# A nanobody against the Muldoonvirus valyl-tRNA synthetase modifier

The binder covers a mostly helical surface of the valyl-tRNA synthetase modifier from Muldoonvirus. Along one helix, exposed leucines sit among acidic side chains, with arginines toward one end. Neighboring helices add a hydrophobic patch.

Target: MVKIVLGTILGLSLAMPATAKIYDPVMEENLKIARMFCVENSDCVNLLALELDDAYRKGKRLQGSDRPWNLNVNRQTKELTTLCDTAPNKQVCNVYRMKLLERFIEGLDGL

Starting nanobody (VHH): QVQLQESGGGLVQAGGSLRLSCAASERTLSSYLMGWFRQAPGREREFLAQITRDGSRTYYAESVKDRTTISRDNAKNTVYLEMNNLNADDTGIYFCAAFRFRGFGGIQWADYWGQGTQVTVSS

Modelled complex:
């Protein structure tokens, strides 16, 4: 049983990685997005961040592919169609699905 | 579709190391997030580790993260688990799993599961 809440826990940056640690802005953005959907559950946050990273990197690998941009986006959209079929809160899950698609597109666009 | 086969299980002494492999029947393993789970007798299946499609990111269960490594070789269509400093609590059946999408809410489901390989840690 996991509550998914667009909560106020975003922004707890854990400044501990700022001292001489390698900064990974892609993963930091993934974690920020994941925290929107995970209520004080570090496993939820970290596993969703991996899924978001995977989407981003899938898009990035398709940069410059022989397939047109719109076909890449359409194919990814189709792959995500069933993501929320069994979700306890389909409305919140659909917001996450849109974030996942956006993350893929950001990778595809090189952002 | 994807058939997963674990190998490398068996009897291991306490303090020893576990090195498991999971091979897929198809060349599309790179299309999946991959994970390792285990199940001790009478207990629920327990998450151990997960790795992204290109292998660039990993996540580990807190209880095993200090002694566990997940890796993959997409050219060989194989995912690996290494775990060191084993103890009796590590005894169980170890499964690899493939996820098209994991989803959220902590739901432990996969699109495909391997058959599992028994690991027994003797004291």
């Amino acid at each position: 049983m996991v509550k998914i809440v667009l909560g106020t826990i975003l922004g707890l940056s854990l400044a501990m990685p700022a001292t001489a640690k390698i900064y990974d802005p892609v993963m930091e953005e993934n974690l920020k997005i994941a925290r929107m959907f995970c209520v004080e559950n570090s496993d939820c946050v970290n596993l969703l961040a991996l899924e978001l990273d995977d989407a981003y990197r899938k898009g990035k690998r398709l940069q410059g592919s022989d397939r047109p941009w719109n076909l890449n986006v359409n194919r990814q959209t189709k792959e995500l169609t069933t993501l929320c079929d069994t979700a306890p809160n389909k409305q919140v899950c659909n917001v996450y699905r849109m974030k996942l698609l956006e993350r893929f597109i950001e990778g595809l666009d090189g952002l | 579709q994807v058939q997963l086969q674990e190998s490398g299980g068996g009897l291991v002494q306490a303090g020893g190391s576990l090195r498991l492999s999971c091979a897929a029947s198809e060349r599309t393993l790179s299309s999946y997030l991959m994970g390792w789970f285990r199940q001790a007798p009478g207990r629920e299946r327990e998450f151990l580790a997960q790795i992204t499609r290109d292998g660039s990111r990993t996540y580990y269960a807190e209880s095993v993260k200090d002694r566990t490594t997940i890796s993959r070789d997409n050219a060989k269509n194989t995912v690996y688990l290494e775990m060191n400093n084993l103890n009796a609590d590590d005894t169980g059946i170890y499964f690899c799993a493939a996820f098209r999408f994991r989803g959220f809410g902590g739901i432990q489901w996969a699109d495909y599961w391997g058959q599992g390989t028994q690991v027994t840690v003797s004291s």

Residues are numbered sequentially along each chain, not by an antibody scheme. All complexes here are models, and all binding outcomes are predictions drawn from them. Each trial modifies the parent, meaning the best design so far.

## Trial 1: F104M

What F104M does is greatly boost predicted binding. In CDR3, phenylalanine lies against target L48, V92 and C93. Methionine keeps V92 and C93, gives up L48, and reaches F37 and Y96, so a flexible chain probably fits this hydrophobic patch better than a rigid ring. Binder I107 also settles against target D43 and L47. This variant becomes the parent.

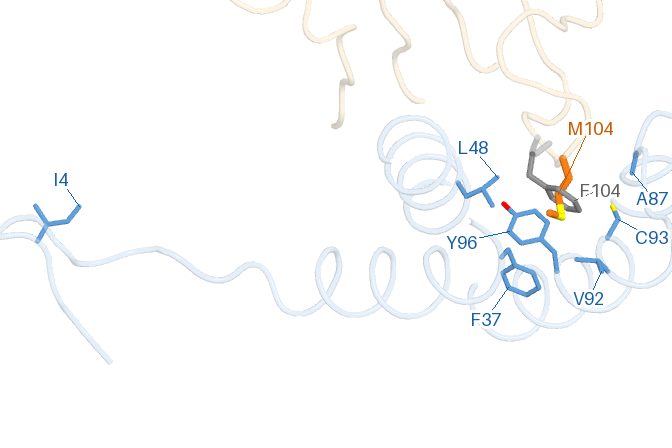
F104M near target F37, L48, V92, C93 and Y96, with the old side chain gray, the new one orange and target residues blue. Throughout, dashed lines are the polar contacts of just the one model drawn; the text counts only contacts that most of the models share.

## Trial 2: R53W and G105T

With R53W and G105T, the binder is expected to bind much less strongly. In the parent, CDR2 R53 forms a salt bridge and a backbone hydrogen bond with target D54, while CDR3 G105 only grazes target T86 and P88. The variant has no reliable pose, and the two substitutions cannot be judged separately.

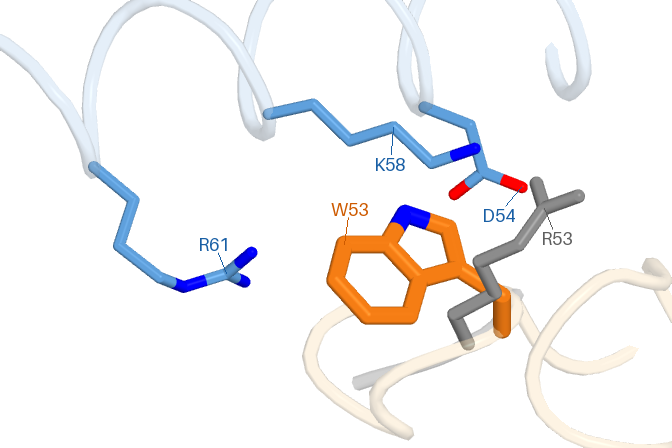
R53W beside target D54, K58 and R61.

## Trial 3: Y59R

The complex bearing Y59R is predicted to be far looser than the parent's. CDR2 Y59 hydrogen-bonds to target D43 and rests on N46, L47 and L50. Arginine could in principle pair with D43, but no convincing pose emerges, suggesting that the ring's packing matters.

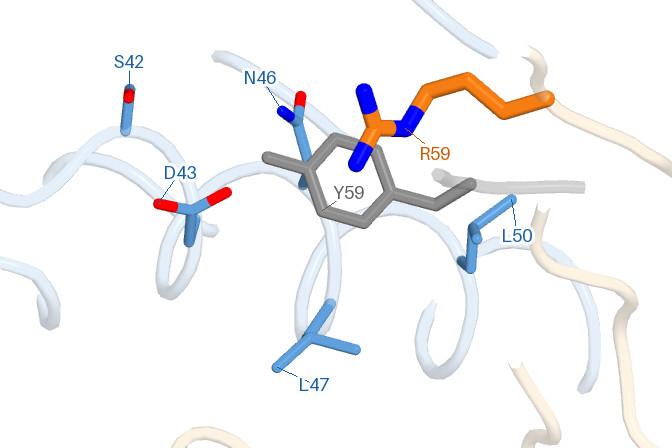
Y59R beside target D43, N46, L47 and L50.

## Trial 4: Y59D

Y59D reduces predicted binding. Aspartate loses tyrosine's hydrogen bond to target D43 and only brushes N46 and L50. The pose shifts, and framework F47 leaves target L47. A short, acidic side chain seems a poor cover for leucines next to an aspartate.

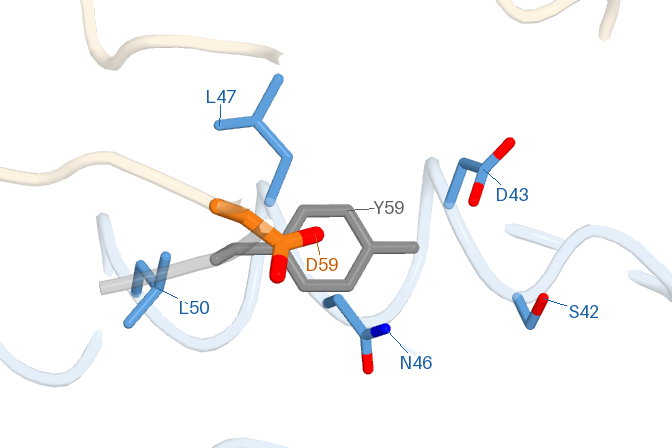
Y59D beside target D43, N46, L47 and L50.

## Trial 5: G103R

Given G103R, the binder should bind much more weakly, by the model. CDR3 G103 makes a backbone hydrogen bond to target E51, whereas arginine merely skims T86. Its neighbors move too, with binder R102 losing its packing on target E51 and M104 trading V92 for L48. The long, charged side chain may fit poorly in this part of the loop.

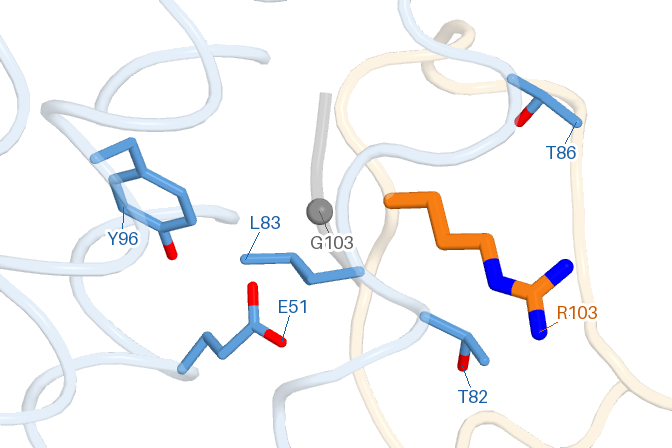
G103R among target E51, L83, T86 and Y96.

## Trial 6: S56T and R100V

The modeled complex with S56T and R100V is likely much looser than the parent's. CDR2 S56 hydrogen-bonds to target R57, and CDR3 R100 has only glancing contact with target T82. Both replacements are β-branched and could constrain their loops, but the variant cannot be placed reliably and neither is tested alone.

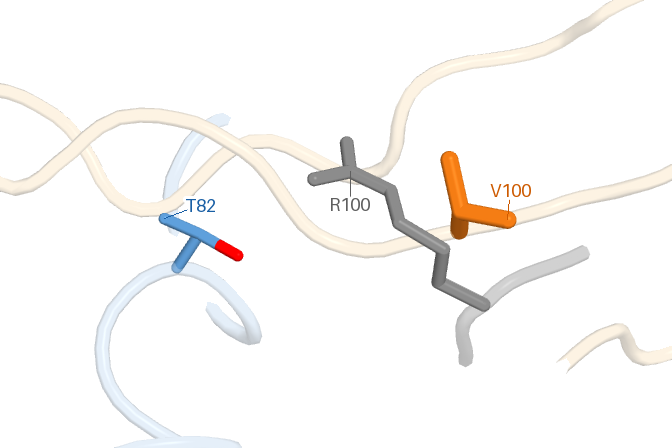
R100V near target T82, with the variant laid onto the parent's pose.

## Trial 7: R53I and G103R

Together, R53I and G103R sharply cut predicted binding. The parent's R53 and G103 engage target D54 and E51 respectively, and the variant finds no credible pose. G103R is already unfavorable alone, so this says little about isoleucine at 53.

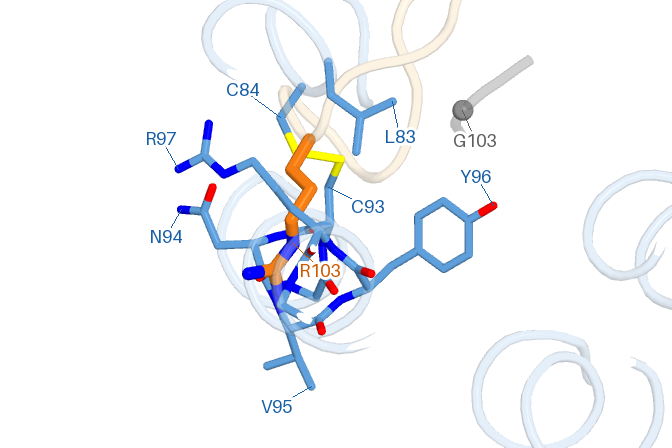
G103R laid onto the parent's pose, near target L83, C93, Y96 and R97.

## Trial 8: F101K

If the binder carries F101K, it is predicted to bind far less strongly. CDR3 F101 sits against target E79, L80 and L83. Lysine might complement the glutamate, yet the model settles on no dependable pose. Burying a charge against the leucines, in place of an aromatic ring, is probably costly.

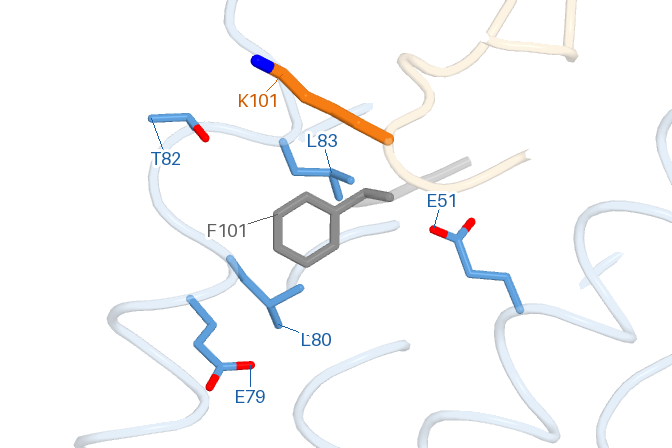
F101K beside target E51, E79, L80 and L83.

## Trial 9: L33I

The complex bearing L33I is computed to be much looser than the parent's. CDR1 L33 packs against target D54, while isoleucine scarcely reaches D54 or E51. Binder F47 also loses target L47, and binder R53 loses its backbone hydrogen bond to target D54. The two side chains are isomers, so shape is the likely cause.

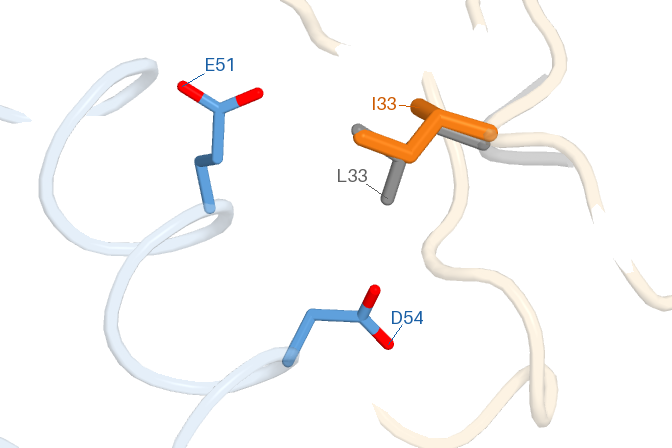
L33I beside target E51 and D54.

## Trial 10: Q50L

What Q50L does is greatly reduce predicted binding. CDR2 Q50 lies on target L47 and L50, seemingly good neighbors for a leucine, but the variant has no trustworthy pose. The contacts do not explain this result.

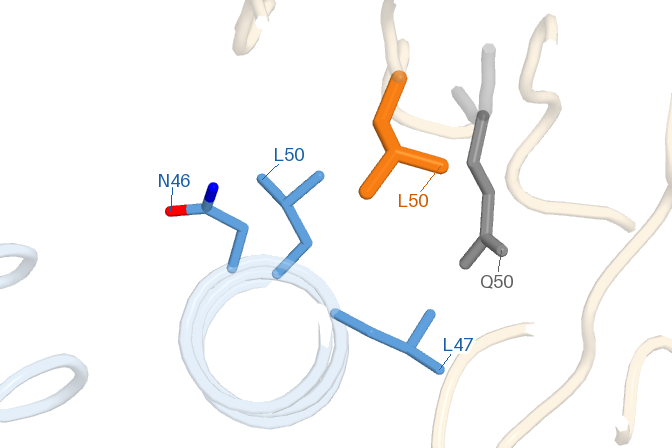
Q50L beside target N46, L47 and L50.

## Trial 11: Y59G

With Y59G, the binder is expected to hold the target far less strongly. Glycine removes both the hydroxyl that bonds to target D43 and the ring that covers L47 and L50, and no clear pose remains. This supports a role for the tyrosine side chain itself.

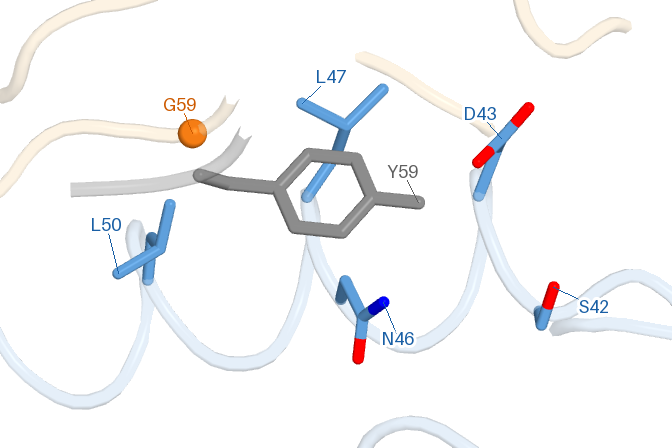
Y59G beside target D43, N46, L47 and L50.

## Trial 12: R53E

The complex with R53E is predicted to be much looser than the parent's. Glutamate replaces the arginine that pairs with target D54, and the pose becomes uncertain. Repulsion between the two carboxylates is a plausible reason.

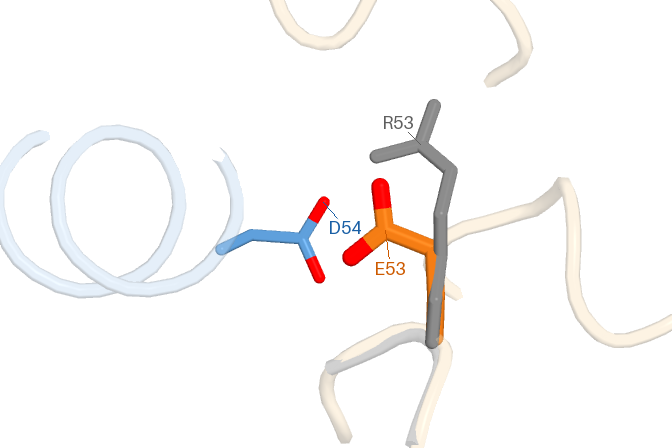
R53E near target D54, with the variant laid onto the parent's pose.

## Trial 13: Y59K

Y59K lowers predicted binding steeply. Lysine, like arginine, offers target D43 a positive charge but gives no reliable pose. Neither appears able to replace tyrosine's flat contact with target N46, L47 and L50.

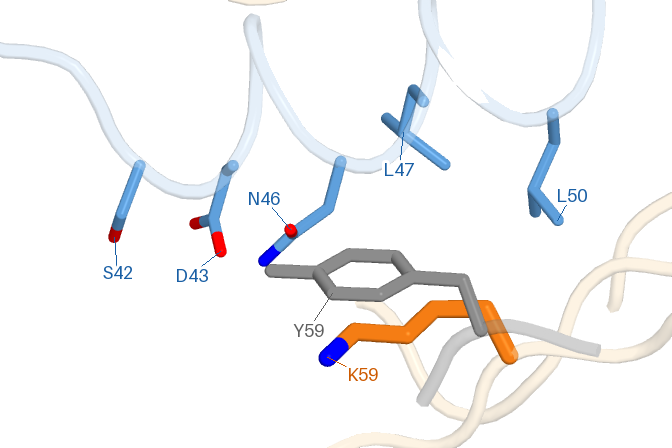
Y59K beside target D43, N46, L47 and L50.

## Trial 14: R53S and G103P

If the binder carries R53S and G103P, it is predicted to bind more strongly. Serine gives up the salt bridge to target D54, but keeps the backbone hydrogen bond and adds one through its hydroxyl. Proline loses glycine's hydrogen bond to target E51 and lightly touches L83, T86 and A87, perhaps stiffening CDR3. Elsewhere, binder S31 gains a backbone hydrogen bond to target K58, and binder L33 and F99 pack on target E51.

Neither substitution can be credited alone, though the lost salt bridge and hydrogen bond are evidently dispensable in this combination. Both substitutions join F104M in the new parent.

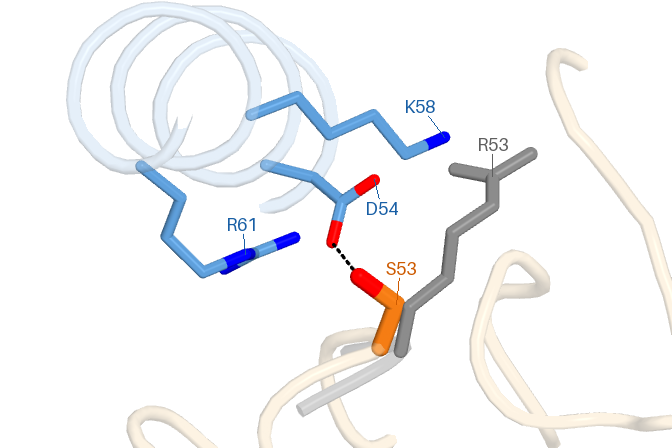
R53S beside target D54, K58 and R61.

## Trial 15: L33Y

The modeled complex bearing L33Y is likely far looser than the parent's. L33 now rests on target E51 and D54, and tyrosine yields no convincing pose. The ring may be too large for a site where even isoleucine fits poorly.

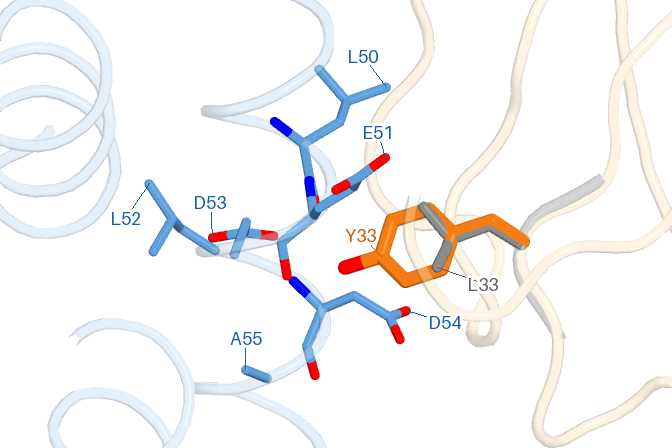
L33Y laid onto the parent's pose, near target L50, E51, D54 and A55.

## Trial 16: F101Y

What F101Y does is boost predicted binding. Phenylalanine packs on target L80, L83 and L100. Tyrosine keeps L80 and L100, adds E51, D54 and A55, and hydrogen-bonds to target D54 and the backbone of A55. Binder P103 now packs on target L83 and A87. The hydroxyl seems to find polar partners while the ring still covers leucines. F101Y is carried into the parent.

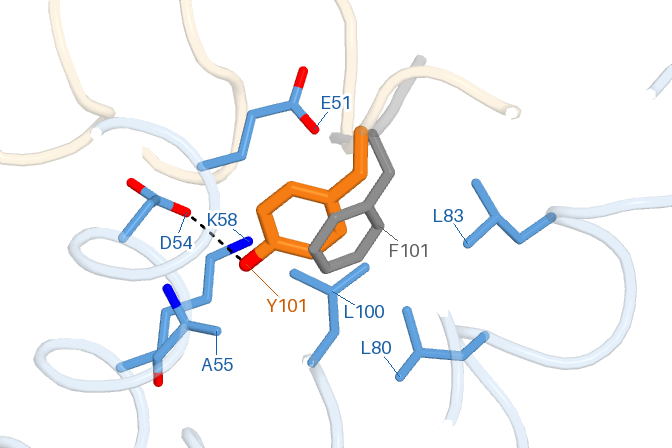
F101Y among target E51, D54, A55, L80, L83 and L100.

## Trial 17: R57K

With R57K, the binder is expected to bind about as strongly as the parent. CDR2 R57 forms salt bridges with target D24 and D53 and lies on M27 and L50. Lysine keeps all but D53 and sits near the like charge of the target's own R57. Either basic side chain appears adequate, and the parent keeps arginine.

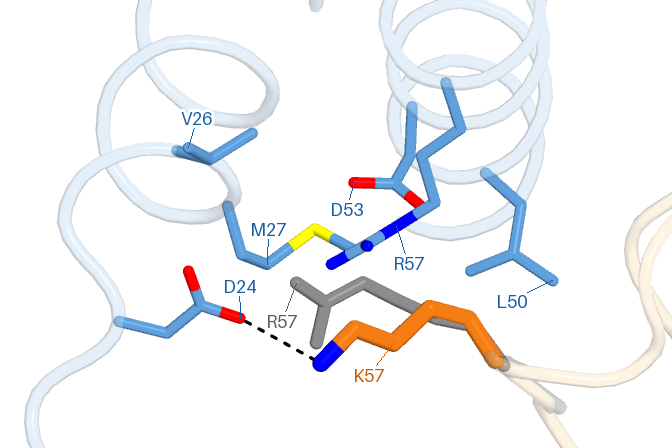
Binder R57K among target D24, M27, L50, D53 and R57.

## Trial 18: F99Y

The complex bearing F99Y is predicted to be essentially as tight as the parent's. At this CDR3 position, both rings only graze target E51, and the added hydroxyl makes no hydrogen bond to the target. The parent is unchanged.

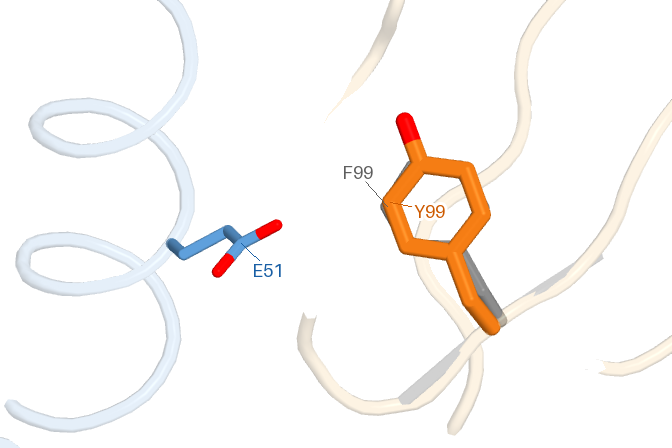
F99Y beside target E51.

## The final design

The best design comes from trial 16 and carries R53S, F101Y, G103P and F104M. It is predicted to bind far better than the starting nanobody, with a confidently modeled interface.

Final sequence: QVQLQESGGGLVQAGGSLRLSCAASERTLSSYLMGWFRQAPGREREFLAQITSDGSRTYYAESVKDRTTISRDNAKNTVYLEMNNLNADDTGIYFCAAFRYRPMGGIQWADYWGQGTQVTVSS

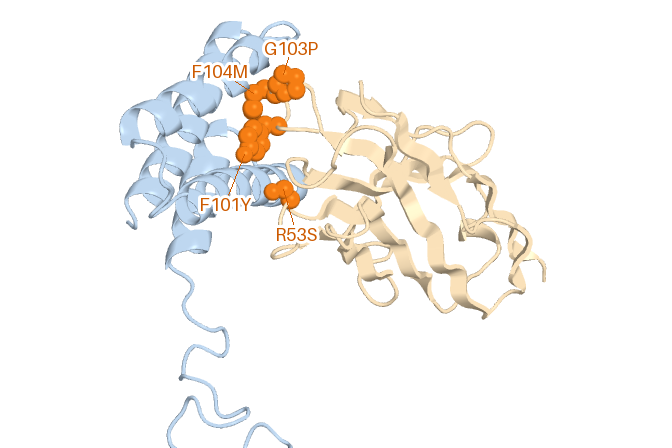
The final complex, with the target pale blue, the binder pale orange and the side chains that differ from the start as orange spheres.

## What this target wants from a binder

The predictions favor tyrosines that combine packing with hydrogen bonding. Binder Y59 covers target L47 and L50 while bonding to D43, and binder Y101 covers target L80 and L100 while bonding to D54 and A55. At binder position 104, flexible methionine is preferred to phenylalanine against target F37, C93 and Y96. Serine at 53, bonded to target D54, and proline at 103, against target L83 and A87, are favored as a pair.

Binder L33 and Q50 are best retained, since even modest changes there are predicted to be costly. At binder position 57, arginine or lysine serves target D24, and position 99 accepts phenylalanine or tyrosine. The final model also pairs binder D54 with target R57 and R61, binder R100 with target E79, and binder R102 with target E51.

The models argue against replacing the ring at 59 with a charged residue or glycine, and against lysine at 101, arginine at 103, glutamate at 53, and isoleucine or tyrosine at 33. Although this surface is rich in acids, added positive charge is not predicted to make up for lost packing on its leucines.